# Nanobody recognition of a lipocalin-like protein

The target was a lipocalin-like domain-containing protein from Bacteroidales.

Target sequence: MVCMTWGCDKKWPINGNLDGYWQLMTVETKANGTKTDCHRMYMGIQLHMVELTDLGGNGYKSFFGEFSYDEDQDIVIIKNLKGKNATSDDGQLAAIPDLNPYGINAQETVFKVVKADGKALILESDYARLTLRSF

Starting nanobody, numbered sequentially along the chain: QVQLVESGGGLVQAGGSLRLSCAASGRTVSNYPMGWFRQAPGKEREFVAVVFSIGGATDYAHSVKGRFTISRDNAKNTVYLQMNSLKPEDTAVYYCAVALADSSGRTEYYWGQGTQVTVSS

Here is the predicted structure of the unmutated complex.
């Protein structure tokens, strides 16, 4: 039974097939078509939050921010990305160049959902096309 | 300063099991990815398993998937690696790691001293 009350809707994922943790496999920049293979970089999606994580020793920063998914229009908005820090400066907005390795070049980015079948996730903005895989 | 202390290594026969523990001290690590790496003699340190901070998501190297299980106990500031169906090729020094920001804000692994796991045939 699908429960329609306030206390029962937590089984209905608000992000649908986008929910979960994804490995970022490639970033293709649209201006010049440059395609970069990513090494152990990740995007986690849960509720209204997104986490961008470098576990590959690439020397990039890691961030969390706001995530929203409009299922009817099949668009994603990622905004307010802030650096992760264990002790200080949490809540500082990311410098844009630090976001570029993740295929993001603005504080607010709108992505079209090109593919989301639970195993593959492809997001496309005016700046870049991101290919992600479940793991 | 974070300190990571691994324990639980030892000698075990093929097909056996071991459970590794890694206790973190000096700071709370619950908001950061933690993982296990291993290094066999003459080889580079390789990824084994990671547990993420959001949602408890986990990932594994292909060679250990289905046999090893990573978990964490945030109340104890500790990560575990349950290793089942051990094979001689699992023989290595196992290192615990936590992914923290360095002074420039870049994500870096901070490592424990390692614990030896030896699997005899």
């Amino acid at each position: 039974m699908v429960c329609m009350t306030w206390g029962c809707d937590k089984k209905w994922p608000i992000n649908g097939n986008l929910d979960g943790y994804w490995q970022l496999m490639t970033v293709e920049t649209k201006a010049n078509g440059t395609k970069t293979d990513c090494h152990r970089m990740y995007m986690g999606i849960q509720l209204h939050m997104v986490e961008l994580t470098d576990l590959g020793g690439n020397g990039y920063k890691s961030f969390f921010g706001e995530f929203s998914y409009d299922e009817d229009q099949d668009i994603v908005i990622i905004k307010n990305l802030k650096g992760k820090n264990a002790t200080s400066d949490d809540g500082q907005l990311a410098a844009i160049p630090d976001l570029n390795p993740y295929g993001i070049n603005a504080q607010e980015t709108v992505f079209k959902v090109v593919k989301a079948d639970g195993k593959a996730l492809i997001l496309e903005s005016d700046y870049a096309r991101l290919t992600l895989r479940s793991f | 300063q974070v300190q990571l202390v691994e324990s639980g290594g030892g000698l075990v026969q093929a097909g056996g099991s071991l459970r590794l523990s890694c206790a973190a001290s000096g700071r709370t690590v619950s908001n950061y990815p933690m993982g296990w790496f291993r290094q066999a003699p003459g080889k580079e340190r390789e990824f084994v398993a990671v547990v993420f901070s959001i949602g408890g998501a986990t990932d594994y190297a292909h060679s250990v998937k289905g046999r090893f299980t990573i978990s964490r106990d945030n109340a104890k500031n500790t990560v575990y690696l349950q290793m089942n169906s051990l094979k001689p090729e699992d023989t290595a020094v196992y290192y615990c790691a936590v992914a923290l920001a360095d002074s420039s804000g870049r994500t870096e692994y901070y490592w424990g001293q390692g614990t030896q796991v030896t699997v005899s045939s």

All structures and outcomes here come from computation, and no affinity was measured.

## CDR2 and the surface around target Y21 and L55

The first trial made the mutation T58A in CDR2, where the threonine only grazed target F135. What T58A did, in the prediction, was boost binding, and the variant became the baseline. The alanine grazed F135 just as lightly, so the contacts did not explain the gain.

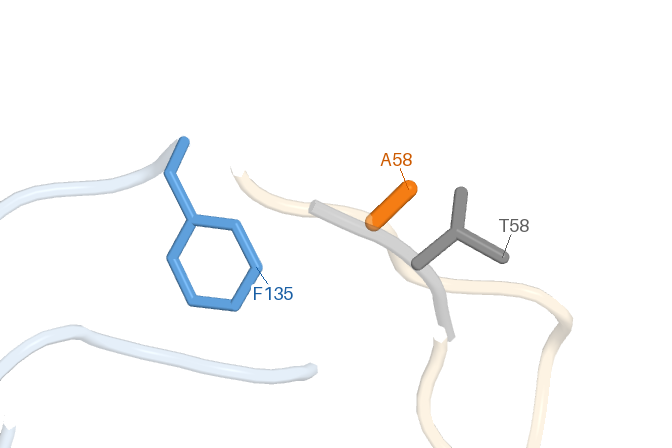
T58A beside target F135, with the old side chain in gray, the new one in orange and the target in blue. The close-ups each come from a single predicted structure, whose polar contacts are dashed; the description keeps to bonds found in a majority of the models.

The next trial was F52E+I54E, also in CDR2. F52 had rested against target Y21, Y42, L55 and F135, while I54 had brushed target Y21 and Q46. Here, predicted binding suffered greatly, and the baseline stood. The nanobody could no longer be placed reliably on the target. Carboxylates are costly to strip of water and presumably suited this largely nonpolar patch poorly, though the effects of the two mutations could not be separated.

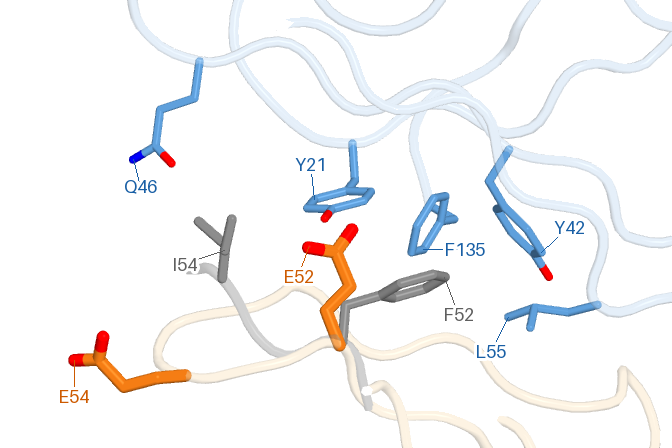
F52E+I54E laid onto the baseline pose, with target Y21, Y42, Q46, L55 and F135.

A99H changed a CDR3 alanine that lay just within reach of target L55. The thing to know about A99H was that it severely weakened the modelled interaction, and it was discarded. No dependable binding geometry emerged. Since this mutation was made alone, it suggested that position 99 had little room for a larger, polar ring, however slight the alanine's own contact.

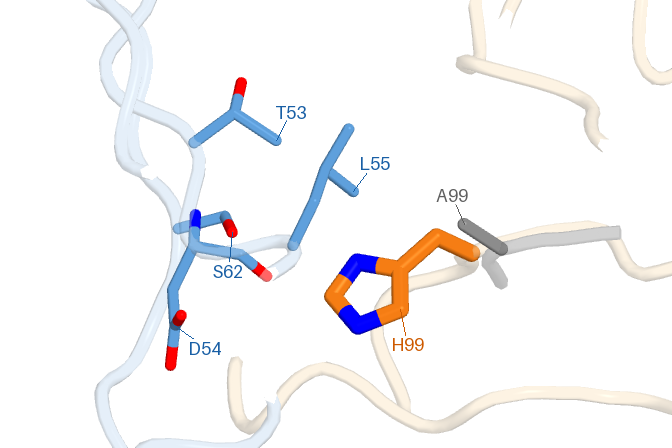
A99H with target T53, D54, L55 and S62.

V50K+A57V altered two CDR2 residues: V50 had lightly touched target L55, and A57 had sat against target Y21 and F135. The pair probably impaired binding badly, going by the prediction, and was not kept. The arrangement of the complex became uncertain. Lysine may have brought a charge into nonpolar surroundings, or the branched valine may have crowded the target's rings.

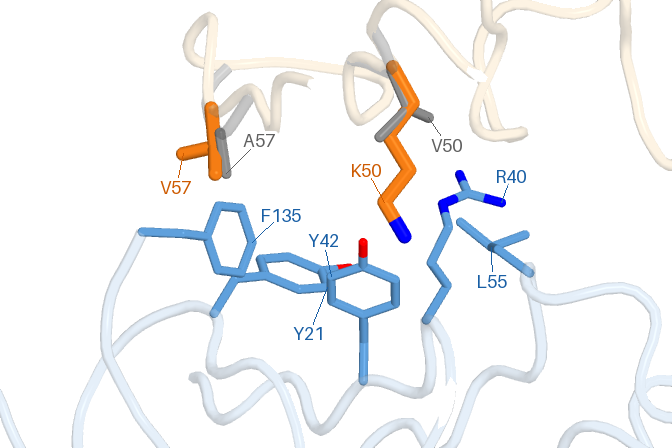
V50K+A57V laid onto the baseline pose, with target Y21, R40, Y42, L55 and F135.

F52G+D102E combined the phenylalanine that met target Y21, Y42, L55 and F135 with a CDR3 aspartate that skimmed target N85. What the pair did was sharply reduce predicted binding, leaving the baseline unchanged. No trustworthy pose remained. Glycine has no side chain to fill the space of a ring, which made it the likelier cause, although D102E was not tested separately.

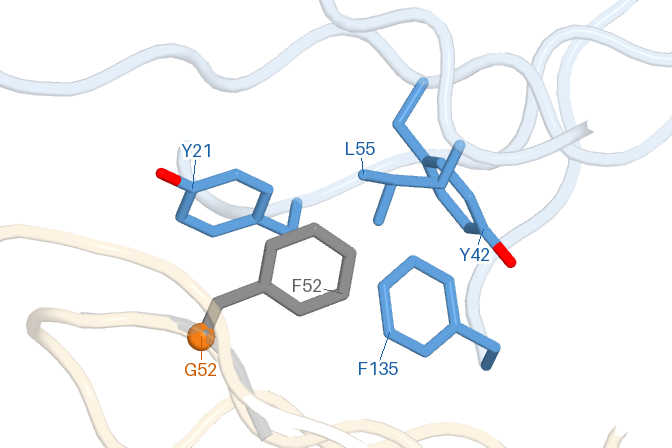
F52G laid onto the baseline pose, with target Y21, Y42, L55 and F135.

In F52L+Y109K, the same phenylalanine was replaced along with a CDR3 tyrosine that had hydrogen-bonded to the backbone of target L55. With these mutations, computed binding fell steeply, and both were dropped. The model gave no clear placement for the binder. Leucine stayed hydrophobic but may have been the wrong shape for the patch, while lysine traded an aromatic ring for a flexible, charged chain. Either could have been responsible.

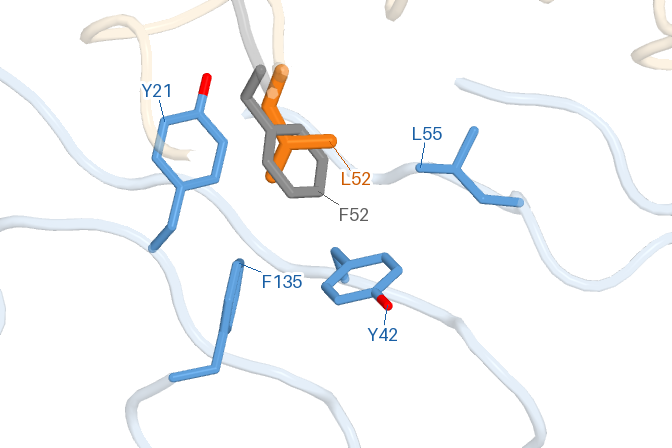
F52L among target Y21, Y42, L55 and F135.

I54W enlarged the CDR2 residue that had made only glancing contact with target Y21 and Q46. The notable thing about I54W was that it strengthened the predicted interaction, and it joined T58A in the baseline. The tryptophan lay firmly against target Y21, I45 and Q46. Its broad indole ring apparently covered surface that isoleucine had left unused, and with no other mutation present, the gain could be assigned to it.

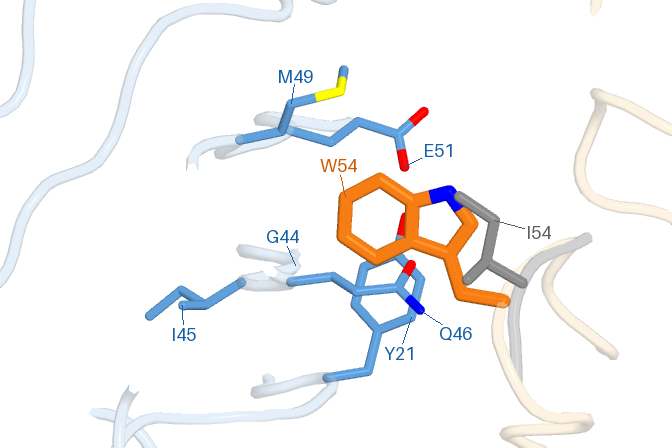
I54W with target Y21, G44, I45, Q46, M49 and E51.

## Polar contacts of CDR2 and CDR3

D59L+Y109L replaced two hydrogen-bonding residues. D59, in CDR2, had bonded to target Y42 and leaned on F135, while Y109 had bonded to the backbone of target L55 and nestled against that residue. The model indicated that the pair probably impaired binding severely, and the baseline was retained. The complex lacked a well-defined pose. Leucine side chains cannot form hydrogen bonds, so added hydrophobicity seemed a poor exchange at one or both sites.

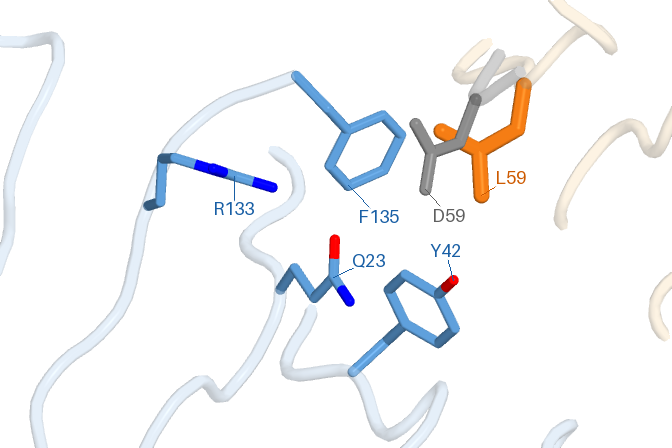
D59L with target Q23, Y42, R133 and F135.

F52P+S104D returned to the phenylalanine on the patch of target Y21, Y42, L55 and F135. It also changed S104, in CDR3, whose backbone had hydrogen-bonded to target K61. What these mutations did was cut predicted binding drastically, and neither was carried forward. The binder's position was left unresolved. Proline both shortens the side chain and constrains the backbone, which may have distorted CDR2, and any attraction between the new aspartate and K61 was evidently not enough.

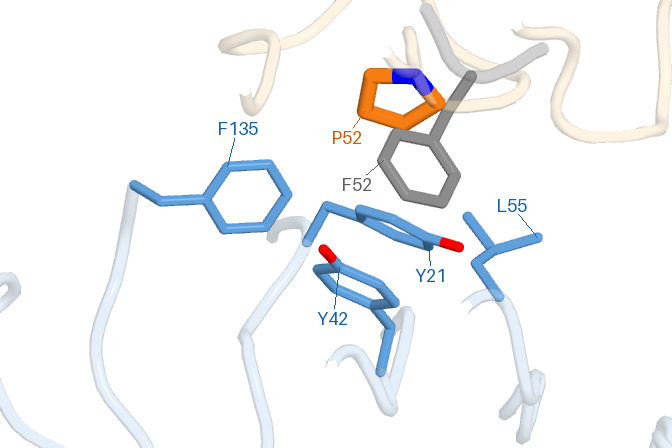
F52P with target Y21, Y42, L55 and F135.

S104G+Y109R stayed within CDR3, changing the serine linked through its backbone to target K61 and the tyrosine that bonded to and lay against target L55. In this case, modelled binding suffered heavily, so the baseline held. G104 merely brushed K61, and R109 made only faint contact with target L55, G56 and G57. Binder T107 also lost a hydrogen bond to the backbone of target D54. The loop seemed to have loosened, perhaps through the flexibility of glycine, the loss of the ring, or both.

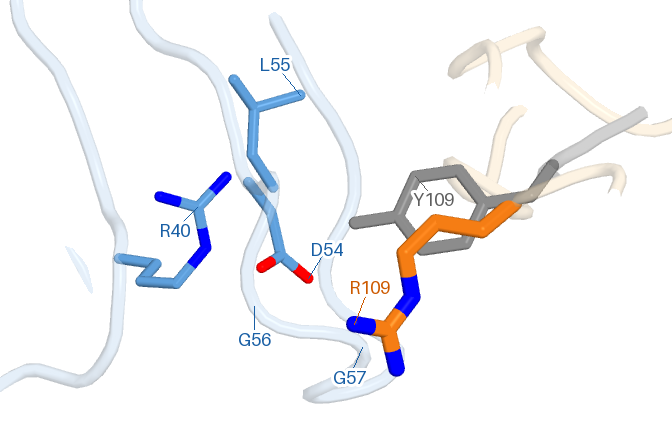
Y109R with target R40, D54, L55, G56 and G57.

D59P+R106Y involved both loops. D59 had engaged target Y42 and F135, while R106 had hydrogen-bonded to the backbone of target G59 and lain along G59 and K61. The main point about this pair was that it greatly weakened the computed interaction, and it was set aside. Neither new residue kept a consistent hold on the target. Binder A57 also left target Y21, binder A101 left target N85, and binder T107 lost its bond to target D54. Such scattered losses suggested that the whole nanobody had shifted.

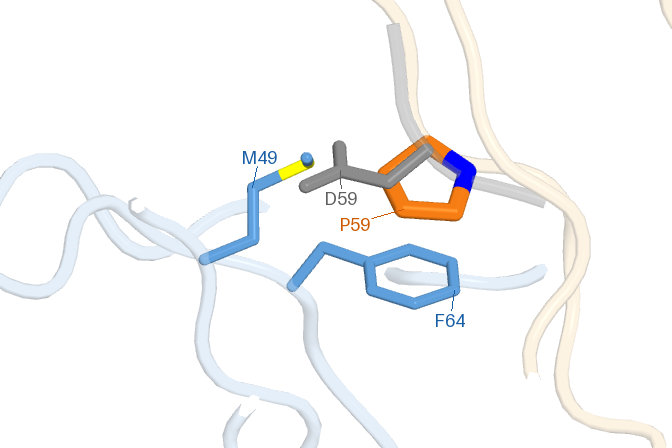
D59P, with the baseline binder laid onto the new pose, near target M49 and F64.

## CDR3 beside the target's loops

D102T+S104T placed threonines where D102 had skimmed target N85 and A86 and where the S104 backbone had bonded to target K61. According to the prediction, the pair probably impaired binding, though less than the preceding mutations, and it was not adopted. T102 made no lasting contact, T104 only grazed K61, and the bond from binder T107 to target D54 was lost. Branching at position 104 might have altered the loop's shape, but the trial did not isolate that effect.

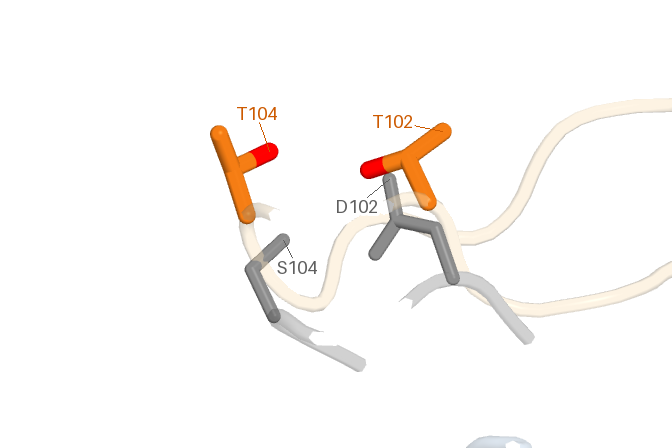
D102T+S104T, with no target residue close enough to be drawn.

A101V+D102T paired that same mutation at 102 with a change to its neighbour, an alanine that had rested on target N85. What this combination did was improve predicted binding, and both mutations entered the baseline. V101 contacted target K84 as well as N85, while T102 touched N85 lightly.

Elsewhere, the backbone of binder S103 gained a hydrogen bond to target N85, and binder D59 settled against target Y42. On the other side of the balance, binder W54 lost contact with target I45, and framework K65 came near the like charge of target R133. The added nonpolar surface of valine was a plausible source of the gain. However, neither mutation was tried alone, and D102T had now appeared with both outcomes.

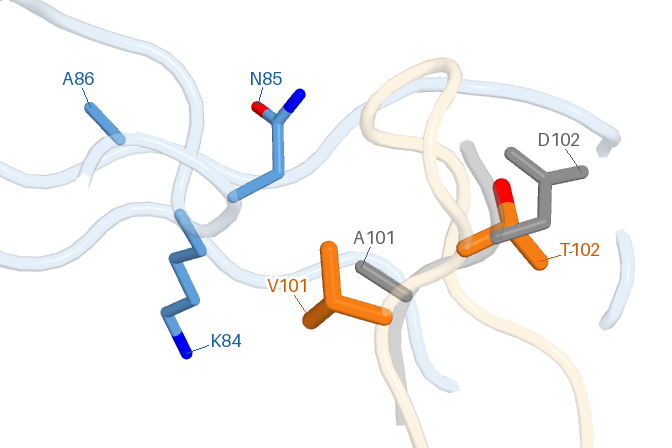
A101V+D102T with target K84, N85 and A86.

G105K+R106K changed the next stretch of CDR3. G105 had formed a backbone-to-backbone hydrogen bond with target S62, and R106 had bonded to the backbone of target G59 while resting on K61. As for this pair, predicted binding deteriorated badly, and the baseline stayed. No credible docked arrangement was found. Glycine may have allowed a backbone shape that lysine disfavors. At 106, lysine kept the charge but lacked arginine's flat, hydrogen-bonding guanidinium group.

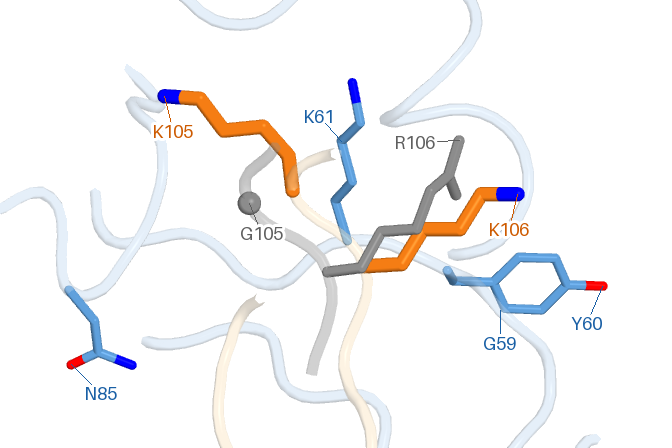
G105K+R106K with target G59, Y60, K61 and N85.

## Contacts with target Y21, R40 and L55

A57I+Y109S enlarged the alanine lying on target Y21 and shortened the tyrosine, which in this baseline hydrogen-bonded to target R40 and the backbone of L55. The thing to note was that the pair weakened the modelled interaction by a wide margin, and it was rejected. The pose again became uncertain. Isoleucine, like valine before it, may have been too bulky at 57, and serine was probably too short to reach the tyrosine's partners.

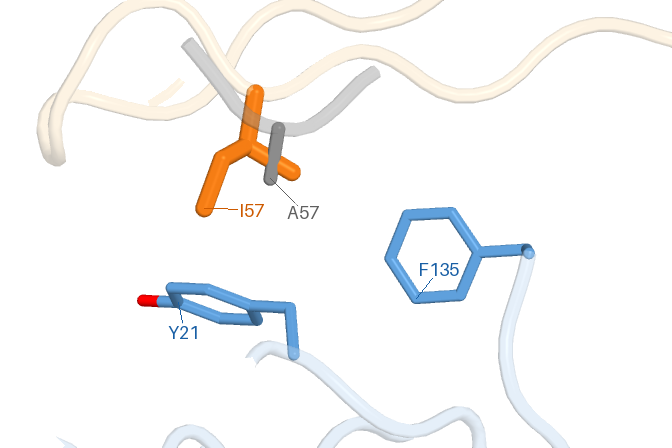
A57I beside target Y21 and F135.

F52M+Y109W replaced the phenylalanine contacting target Y21, Y42, L55 and F135, together with the tyrosine bonded to target R40 and L55. The prediction was that the pair probably improved binding, and it became the baseline. M52 preserved the phenylalanine's contacts. W109 gave up the bond to R40 but kept the one to the L55 backbone and pressed against that residue. Binder S53 gained a hydrogen bond to target Y21, while binder W54 and A57 regained target I45 and F135, respectively. Framework F37 lost contact with target R40, and binder D59 no longer rested on target Y42, though it still bonded to it.

Flexible, unbranched methionine may have fitted the patch in a way that leucine could not. Tryptophan, alone among the replacements at 109, offered both an aromatic ring and a hydrogen-bond donor. Because every change at 52 or 109 came with a second mutation, both explanations remained inferences.

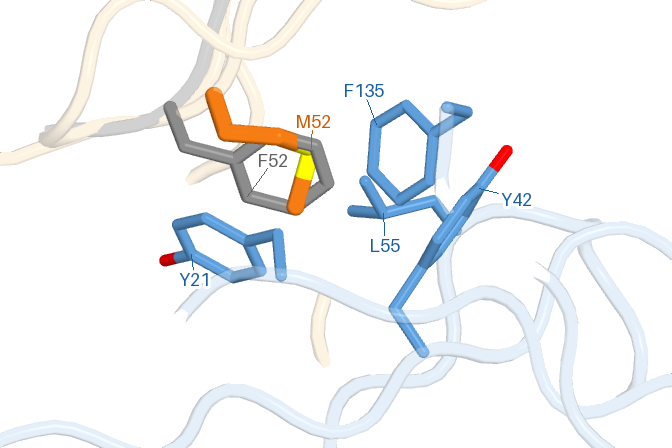
F52M among target Y21, Y42, L55 and F135.

## The assembled interface

The best design carried F52M+I54W+T58A+A101V+D102T+Y109W. Its predicted binding was far better than that of the starting nanobody, and its interface was modelled with confidence.

Final sequence: QVQLVESGGGLVQAGGSLRLSCAASGRTVSNYPMGWFRQAPGKEREFVAVVMSWGGAADYAHSVKGRFTISRDNAKNTVYLQMNSLKPEDTAVYYCAVALVTSSGRTEWYWGQGTQVTVSS

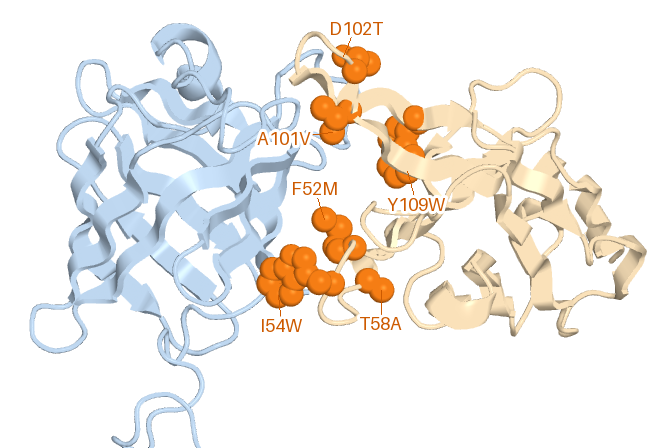
The final complex, with the target in pale blue, the binder in pale orange and the side chains that differ from the start as orange spheres.

The predictions favored a well-fitted hydrophobic side chain at binder position 52, methionine or phenylalanine, against target Y21, Y42, L55 and F135. At 54 they favored tryptophan, which in the final model spread over target G20, Y21 and G44 to Q46 and hydrogen-bonded to Y21 and E51. Position 109 appeared to need an aromatic donor, tryptophan or tyrosine, for the backbone of target L55. Alanine suited 57, 58 and 99, and valine at 101, accompanied by threonine at 102, suited the target's K84–N85 loop.

Among polar contacts, the models favored keeping binder D59, which bonded to target Y42 and finally formed a salt bridge with R133. They also favored leaving binder S104 through T107 intact alongside target G59 to S62. The changes to avoid, mostly inferred from paired mutations, were new charges at binder positions 50, 52, 54 and 109, extra bulk at 57 or 99, glycine or proline at 52, and loss of the hydrogen-bonding groups at 59 and 109.